# Editing a minibinder against a Tsukamurella PadR family regulator

The target is a PadR family transcriptional regulator from Tsukamurella.

Target sequence: MARERALTPLAIAALALLTERDMHPYEMFTTMTERREDLVVKLRAGSLYHAVNRLAEDGSVVEAGTDRDGNRPERTRYAITEAGRERLQDTVAGLIAEPGEEYPSFPLAVSEAHNLDRDRVRELFTARLARLDADVAAIRAGHARALEHAAEVHLLDLDYLIAMRTAEADWLRRTVERLDDETLEWKATCHDE

Starting binder: DDDDDDDEREIRRLKRRLAEVIKEADNEGEDEELDDEIDELFFRIVELNPDGIEDFYSERRAA

Structure prediction before any mutation:
């Protein structure tokens, strides 16, 4: 048998939707957009169609007939298989159990910030903090609205993103304060004389 | 007549390219450039034929 390839993030998201009901890829895309799954996966229509068809080739989903809506031309609906459910569960368990190698750029930028003047870093961190505060506020608002229609367990991704972005914002706030009051010693930037 | 022939030829060209890109994407896993090209081809095909993507994948499954 051919070796099973790892599921892409978009394939995982598609499989997860199909545990709820049969869908065609258009419905999947619309549902992912409405639920802000773009916060956790890079959402592209063409890639979604491809991911679903790859899942069908692998036996993780099967064709389930025409669109039940009746307002659109007949389109292929997909249903998750027993193999697909098991594959989804195994993949999610693996992602939780084994932290992948992730190399986000902001920690690197922080580690090298001493290459910039104190005032420039303060300005950049302040601007980033303002953006993060706005992002957190927007996610909180969406989370509160979603709680009117969904159980908390289905919104853990938003809860996690709020927590992580808040922690970064708190760190930035404290660091900007220390740049402002000069309690954080910064390498003096001297122009050559 | 010439317009119809040109559209049919372009759709075949786009589908051939899509098949090539998809094959490469299947071998590479996540790749931003391949995903961008897949998305571009998707919309170009749909623009010329709204059923073009469904046809493409249906033919692929039959093969």
């Amino acid at each position: 048998m051919a070796r099973e390839r790892a599921l892409t993030p978009l394939a995982i998201a598609a499989l997860a939707l199909l545990t709820e009901r049969d869908m065609h890829p258009y419905e999947m895309f619309t549902t992912m957009t409405e639920r802000r799954e773009d916060l956790v996966v890079k959402l592209r229509a063409g890639s979604l169609y491809h991911a679903v068809n790859r899942l069908a080739e692998d036996g993780s989903v099967v064709e389930a007939g025409t669109d039940r809506d009746g307002n659109r031309p007949e389109r292929t609906r997909y249903a998750i298989t027993e193999a697909g459910r098991e594959r989804l569960q195994d993949t999610v368990a693996g992602l939780i159990a084994e932290p992948g190698e992730e190399y986000p750029s902001f920690p690197l930028a922080v580690s090298e910030a001493h290459n910039l003047d104190r005032d420039r870093v303060r300005e950049l961190f302040t601007a980033r903090l303002a953006r993060l505060d706005a992002d957190v506020a927007a996610i909180r608002a969406g989370h509160a609205r979603a709680l009117e229609h969904a159980a908390e367990v289905h919104l853990l991704d938003l809860d996690y993103l709020i927590a992580m972005r808040t922690a970064e914002a708190d760190w930035l706030r404290r660091t900007v304060e220390r740049l402002d009051d000069e309690t954080l010693e910064w390498k003096a930037t001297c122009h050559d004389e | 007549d010439d317009d119809d022939d040109d559209d049919e030829r372009e759709i075949r060209r786009l589908k051939r390219r899509l098949a090539e890109v998809i094959k490469e994407a299947d071998n590479e896993g996540e790749d931003e450039e391949l995903d961008d090209e897949i998305d571009e081809l998707f919309f170009r095909i749909v623009e010329l034929n709204p059923d073009g993507i469904e046809d493409f994948y249906s033919e692929r499954r039959a093969a």

All structures and binding effects described here are computational predictions, not laboratory measurements.

## I22W

The first mutant puts tryptophan in place of the binder's I22, which lies in helix 1 against the target's H50. Carrying I22W, the predicted complex appears far less stable than that of the starting design. No reliable binding arrangement emerges, perhaps because the bulky indole ring fits poorly beside H50. The isoleucine stays.

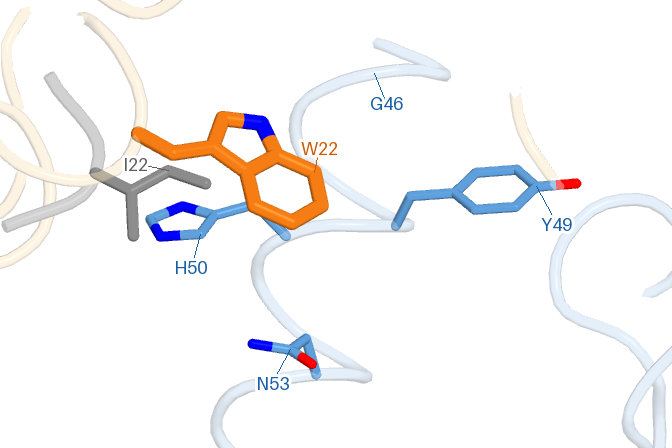
I22W near the target's Y49, H50 and N53, with the old side chain gray, the new one orange and target residues blue. Each close-up shows one of several predicted models, with close polar atoms joined by dashes; the text follows the consensus of the predictions, so the two can differ.

## R60Y

The binder's R60, in helix 3, only grazes the target's E57 and here becomes tyrosine. The predicted outcome for engagement of the target is a large loss. The mutant's placement is uncertain, and so faint an original contact does not explain the result. The edit is dropped.

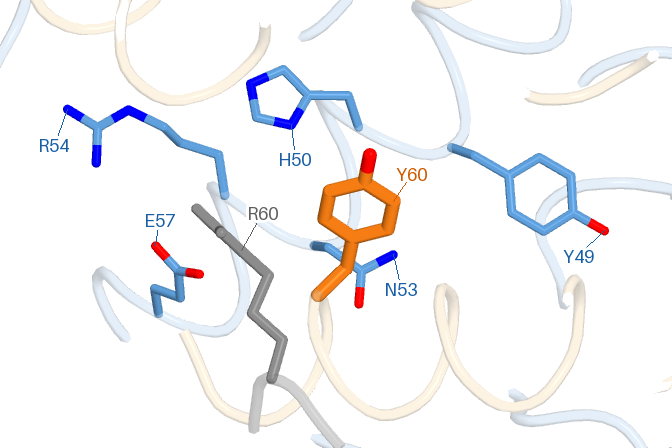
R60Y, overlaid on the earlier design's pose, near the target's N53, R54 and E57.

## D36E

In helix 2, the binder's D36 forms a salt bridge with the target's R44. The model suggests that lengthening it to glutamate leaves affinity about where it was. E36 keeps the bridge, although the binder's D35 loses contact with R44 and its R61 no longer packs against the target's E63. Either acid seems able to serve the arginine, and D36 is retained.

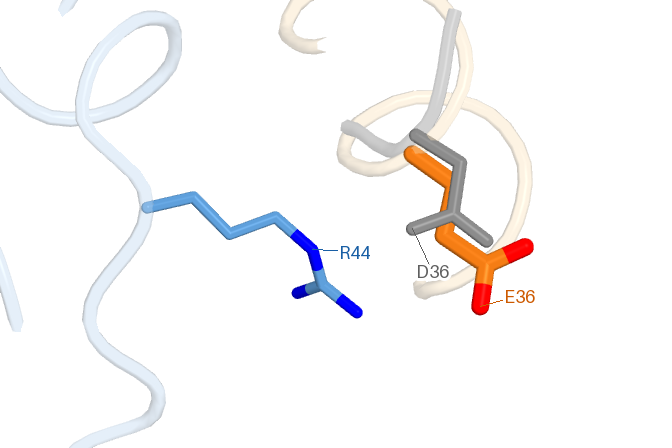
D36E beside the target's R44.

## Y57T

The binder's Y57, in helix 3, rests against Y49, H50 and N53 on a target helix. According to the structural model, replacing it with threonine greatly decreases binding. The mutant finds no dependable position, probably because a short side chain cannot cover the surface that the ring spans. Y57 stays.

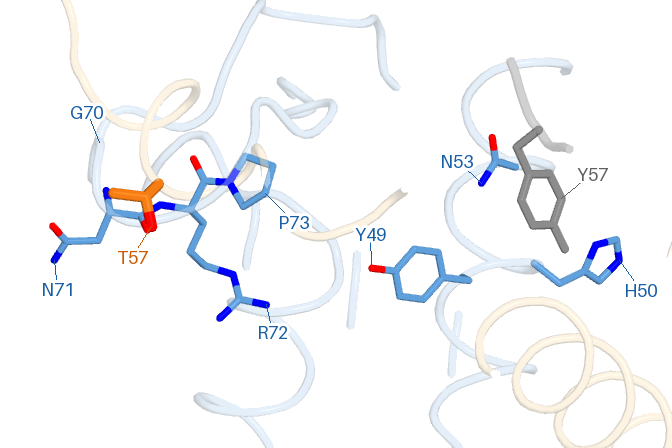
Y57T, overlaid on the earlier design's pose, near the target's Y49, H50 and N53.

## E30F

The binder's loop residue E30, which lies against the target's P9, becomes phenylalanine. In this model, E30F appears to leave the binder worse at binding. The ring packs on the target's T8 instead. Elsewhere some contacts form, but the binder's D26 loses its hydrogen bond to the target's H50, and its E32 loses a salt bridge to the target's R44. These polar losses may outweigh the new packing, and the edit is discarded.

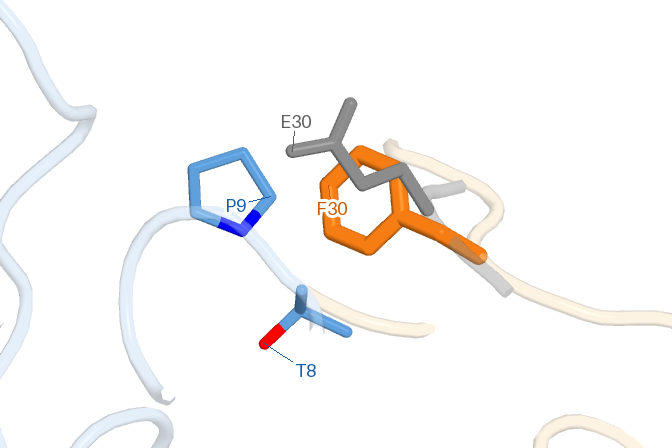
E30F beside the target's T8 and P9.

## F43Y

This mutant adds a hydroxyl to the binder's F43, a helix 2 residue that packs against the target's A45. Carrying F43Y, the predicted complex appears more stable than that of the starting design. Y43 meets the same alanine, so the contacts do not explain the gain, though a more polar ring may suit a partly exposed site. This mutant becomes the best design so far.

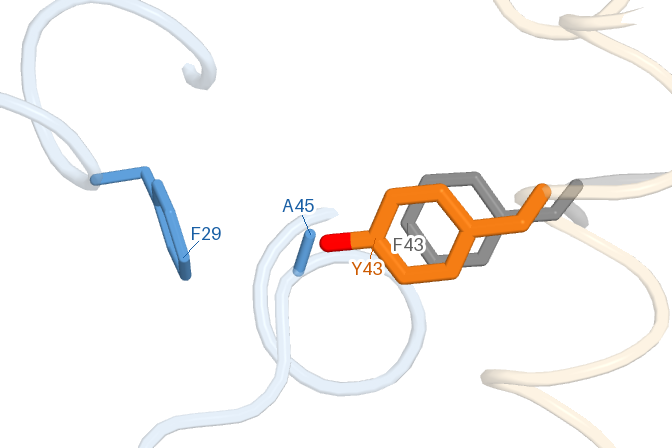
F43Y near the target's F29 and A45.

## E30T, I38M and D55Q

At this stage the binder's E30 lies against the target's T8 and P9, and its I38, in helix 2, against the target's G46. Its D55, in helix 3, has no lasting target contact. The predicted outcome of changing them to threonine, methionine and glutamine is an improvement over the best design so far.

T30 only brushes T8, and Q55 makes no regular contact. M38 reaches both G46 and H50, while the binder's D35 gains a hydrogen bond to the target's S47. Methionine's longer, flexible chain may fill this space better, but no edit can be credited alone. All three are carried forward with F43Y.

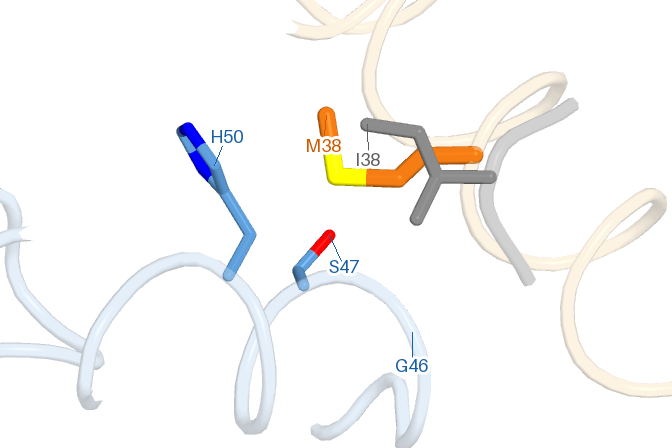
I38M beside the target's G46, S47 and H50.

## I22W with the accumulated edits

The binder's I22, still against the target's H50, is again changed to tryptophan. The model suggests that this leaves affinity lower than that of the best design so far. W22 spreads across the target's Y49, H50 and N53, but the binder's M38 and Y43 lose their packing on the target's G46 and A45. The ring seems to win contacts by unseating part of helix 2, so I22 stays.

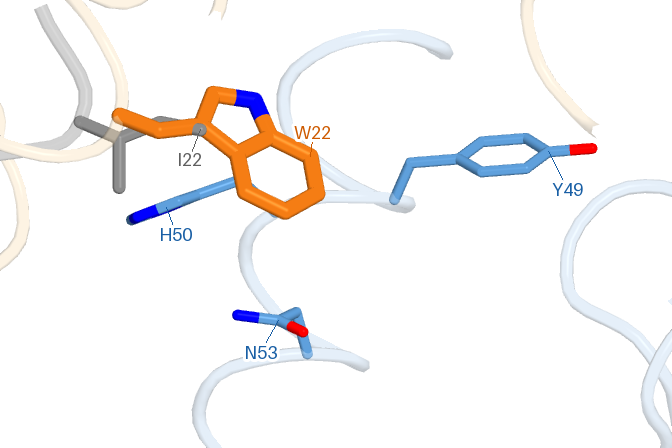
I22W beside the target's Y49, H50 and N53.

## Y57V

Valine replaces the binder's Y57, which packs on the target's Y49, H50 and N53. According to the structural model, Y57V sharply decreases binding, and no clear arrangement is found. Valine resembles threonine in shape but is nonpolar, so their shared result suggests that the missing ring matters more than polarity. The edit is not kept.

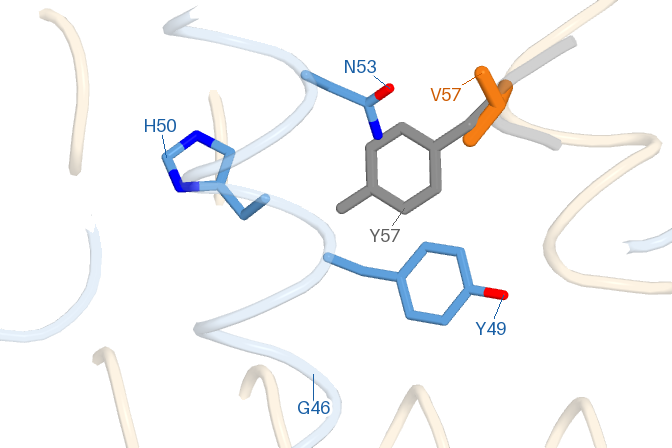
Y57V near the target's Y49, H50 and N53.

## D26S, F42A and E54D

The binder's D26, in helix 1, hydrogen-bonds to the target's H50 and pairs with its R54, despite the like charge of its E57 nearby. The binder's F42, in helix 2, covers the target's A45, G46 and Y49. Its E54, in helix 3, packs on the target's R75 and hydrogen-bonds to T76 in the same strand.

In this model, shortening or neutralizing them to serine, alanine and aspartate appears to leave the binder much worse at binding. Its position becomes uncertain. The loss of charge, ring or reach could each contribute, and none of the edits is kept.

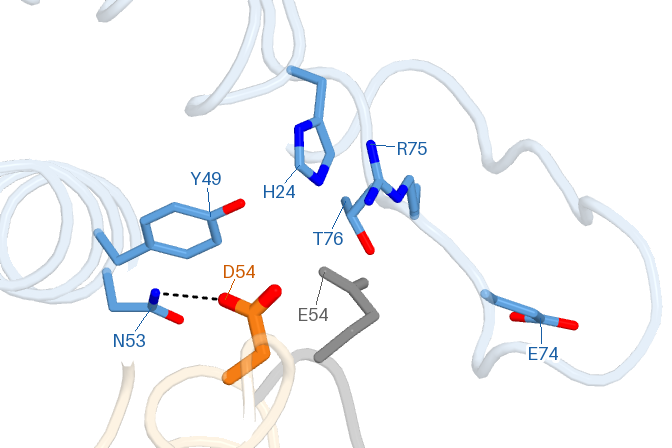
E54D near the target's Y49, R75 and T76.

## D36E, F42Y and N49D

The binder's D36 pairs with the target's R44, its F42 covers the target's A45, G46 and Y49, and its loop residue N49 has no persistent contact. Carrying D36E, F42Y and N49D, the predicted complex appears about as stable as that of the best design so far. The new residues reproduce the old contacts, though the binder's D35 loses its bridge to R44. Preserving the acid and the ring probably suffices, but the edits are not adopted.

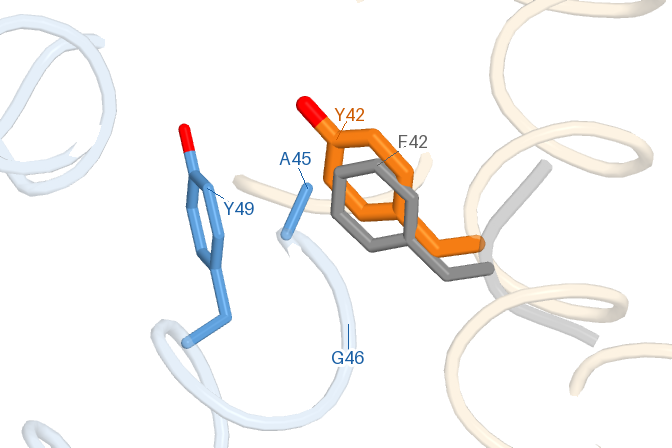
F42Y beside the target's A45, G46 and Y49.

## A25L, D39L and R61L

Three binder residues become leucine. A25, in helix 1, grazes the target's H50. D39, in helix 2, lies against the target's R44 and hydrogen-bonds to the backbone of A45 and G46. R61, in helix 3, pairs with the target's E63 and hydrogen-bonds to its T76 and Y78.

The predicted outcome for engagement of the target is a large loss, with no trustworthy placement. A leucine side chain can make none of these polar interactions, which is a plausible cause, although the edits are not separated. All are discarded.

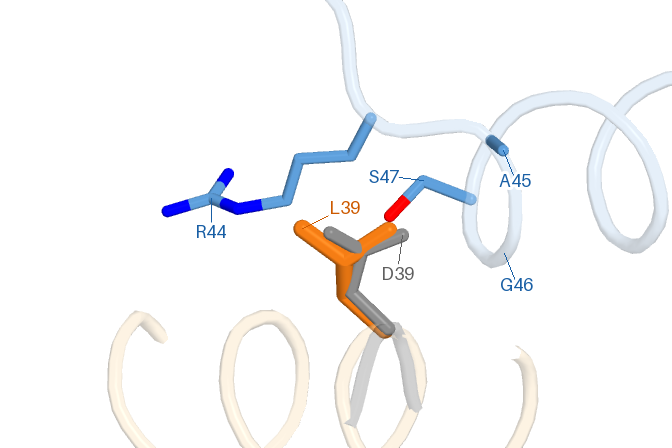
D39L, overlaid on the earlier design's pose, near the target's R44, A45, G46 and S47.

## D26T

Threonine replaces the binder's D26, the partner of the target's H50 and R54. The model suggests that D26T leaves affinity lower than before. T26 still touches R54, but the salt bridge and the hydrogen bond to H50 disappear, and the binder's E54 loses its bonds to the target's T76. The acid's attractions seem to outweigh any repulsion from the target's E57, so D26 stays.

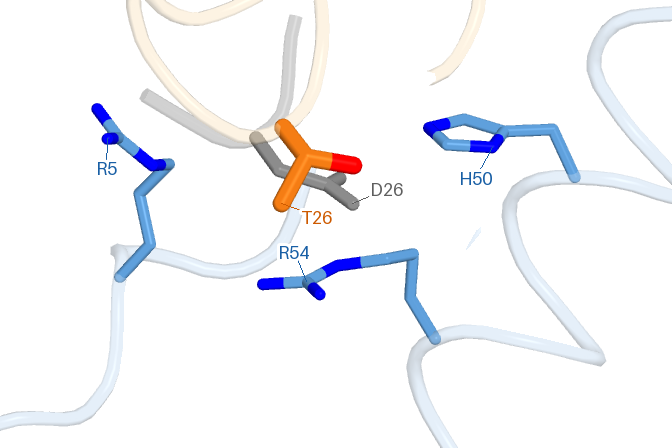
D26T near the target's R5, H50 and R54.

## D36E with the accumulated edits

The binder's D36, bridged to the target's R44, is changed to glutamate on its own. According to the structural model, this leaves binding essentially unaffected. E36 holds the bridge while the binder's D35 again loses its own, suggesting that the longer acid merely changes how the arginine is shared. D36 remains.

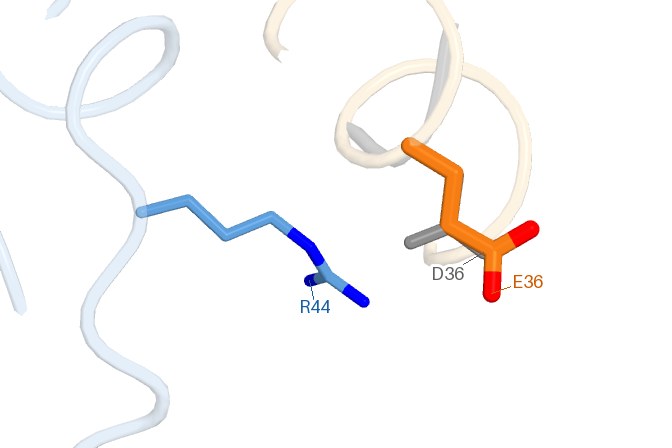
D36E with the target's R44.

## D26Q, D51M and Y57S

The binder's D26 engages the target's H50 and R54, its D51 in helix 3 touches the target's P73, and its Y57 covers the target's Y49, H50 and N53. In this model, changing them to glutamine, methionine and serine appears to leave the binder far worse at binding. No convincing arrangement emerges. Removing the acid at 26 or the ring at 57 is already unfavorable in single mutants, so little can be inferred about D51M. The edits are dropped.

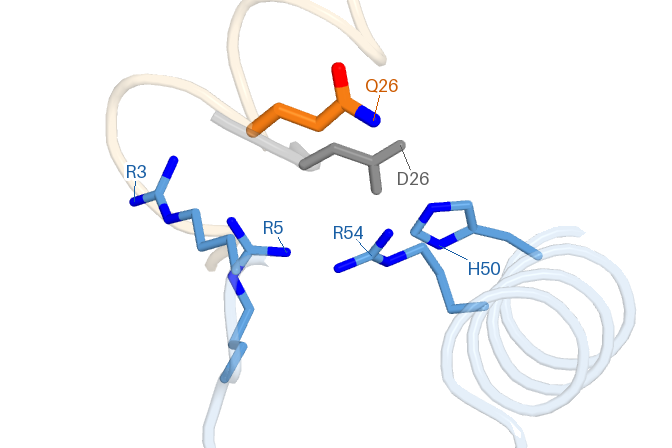
D26Q, overlaid on the earlier design's pose, near the target's R5, H50 and R54.

## T30P, Y43D and E54Y

The binder's T30 brushes the target's T8, its Y43 packs on the target's A45, and its E54 meets the target's R75 and T76. Carrying T30P, Y43D and E54Y, the predicted complex appears far less stable than that of the best design so far, and its geometry is unresolved. Proline restricts the loop, aspartate puts charge beside a nonpolar group, and tyrosine removes a hydrogen-bonding carboxylate. Any of these could be responsible, and none is kept.

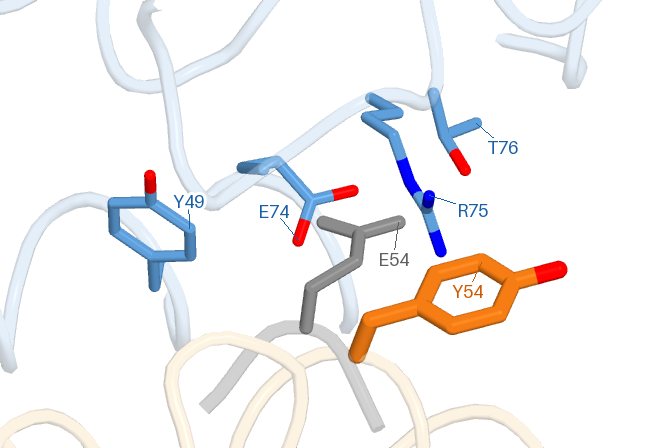
E54Y near the target's Y49, R75 and T76.

## N27Q, D36E and F42W

The binder's N27, in helix 1, grazes the target's R5. Its D36 pairs with the target's R44, and its F42 covers the target's A45, G46 and Y49. The predicted outcome of N27Q, D36E and F42W is no appreciable change in engagement. Position 27 gains a backbone hydrogen bond with R5, E36 and W42 keep the old contacts, and the binder's D35 loses its bridge to R44. Position 42 apparently has room for a larger ring, but the edits are not carried forward.

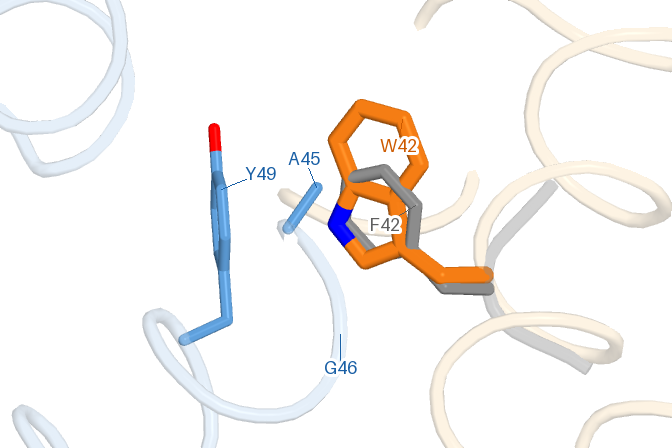
F42W beside the target's A45, G46 and Y49.

## The resulting design

The best design overall carries E30T, I38M, F43Y and D55Q. It is predicted to bind far better than the starting design, and its interface is modelled with confidence.

Final binder: DDDDDDDEREIRRLKRRLAEVIKEADNEGTDEELDDEMDELFYRIVELNPDGIEQFYSERRAA

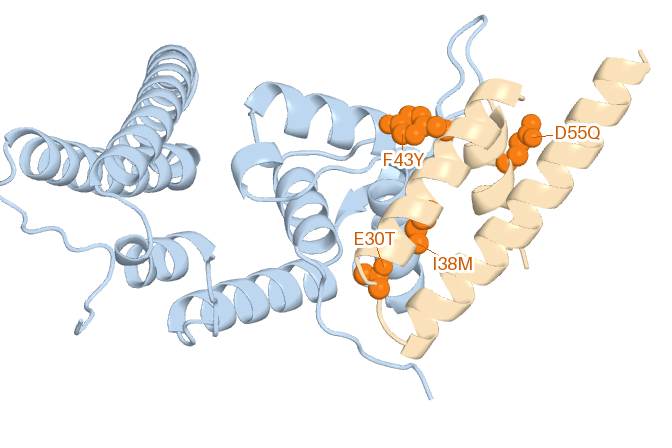
The final complex, with the target pale blue, the binder pale orange and side chains that differ from the start as orange spheres.

## What the target wants from a binder

The predictions favor close packing along the target helix that carries A45, G46, Y49, H50 and N53. Binder position 57 favors tyrosine over small side chains, and position 22 favors isoleucine over tryptophan. Position 43 does better with tyrosine than phenylalanine, while 42 appears to accept phenylalanine, tyrosine or tryptophan. Methionine at 38 belongs to a favorable combination, though its own contribution is unknown.

Around this packing, the predictions favor complementary charges. The binder's D26 serves the target's H50 and R54. Its acids at 32, 35, 36 and 39 gather around the target's R44, with either aspartate or glutamate at 36. The binder's E54 and R61 engage the target's strands near E63, T76 and Y78, although edits to them are tested only in combinations.

The predictions argue against shrinking position 57, neutralizing 26, or placing tryptophan at 22, phenylalanine at 30 or tyrosine at 60. They also caution against replacing several polar contacts with nonpolar side chains at once.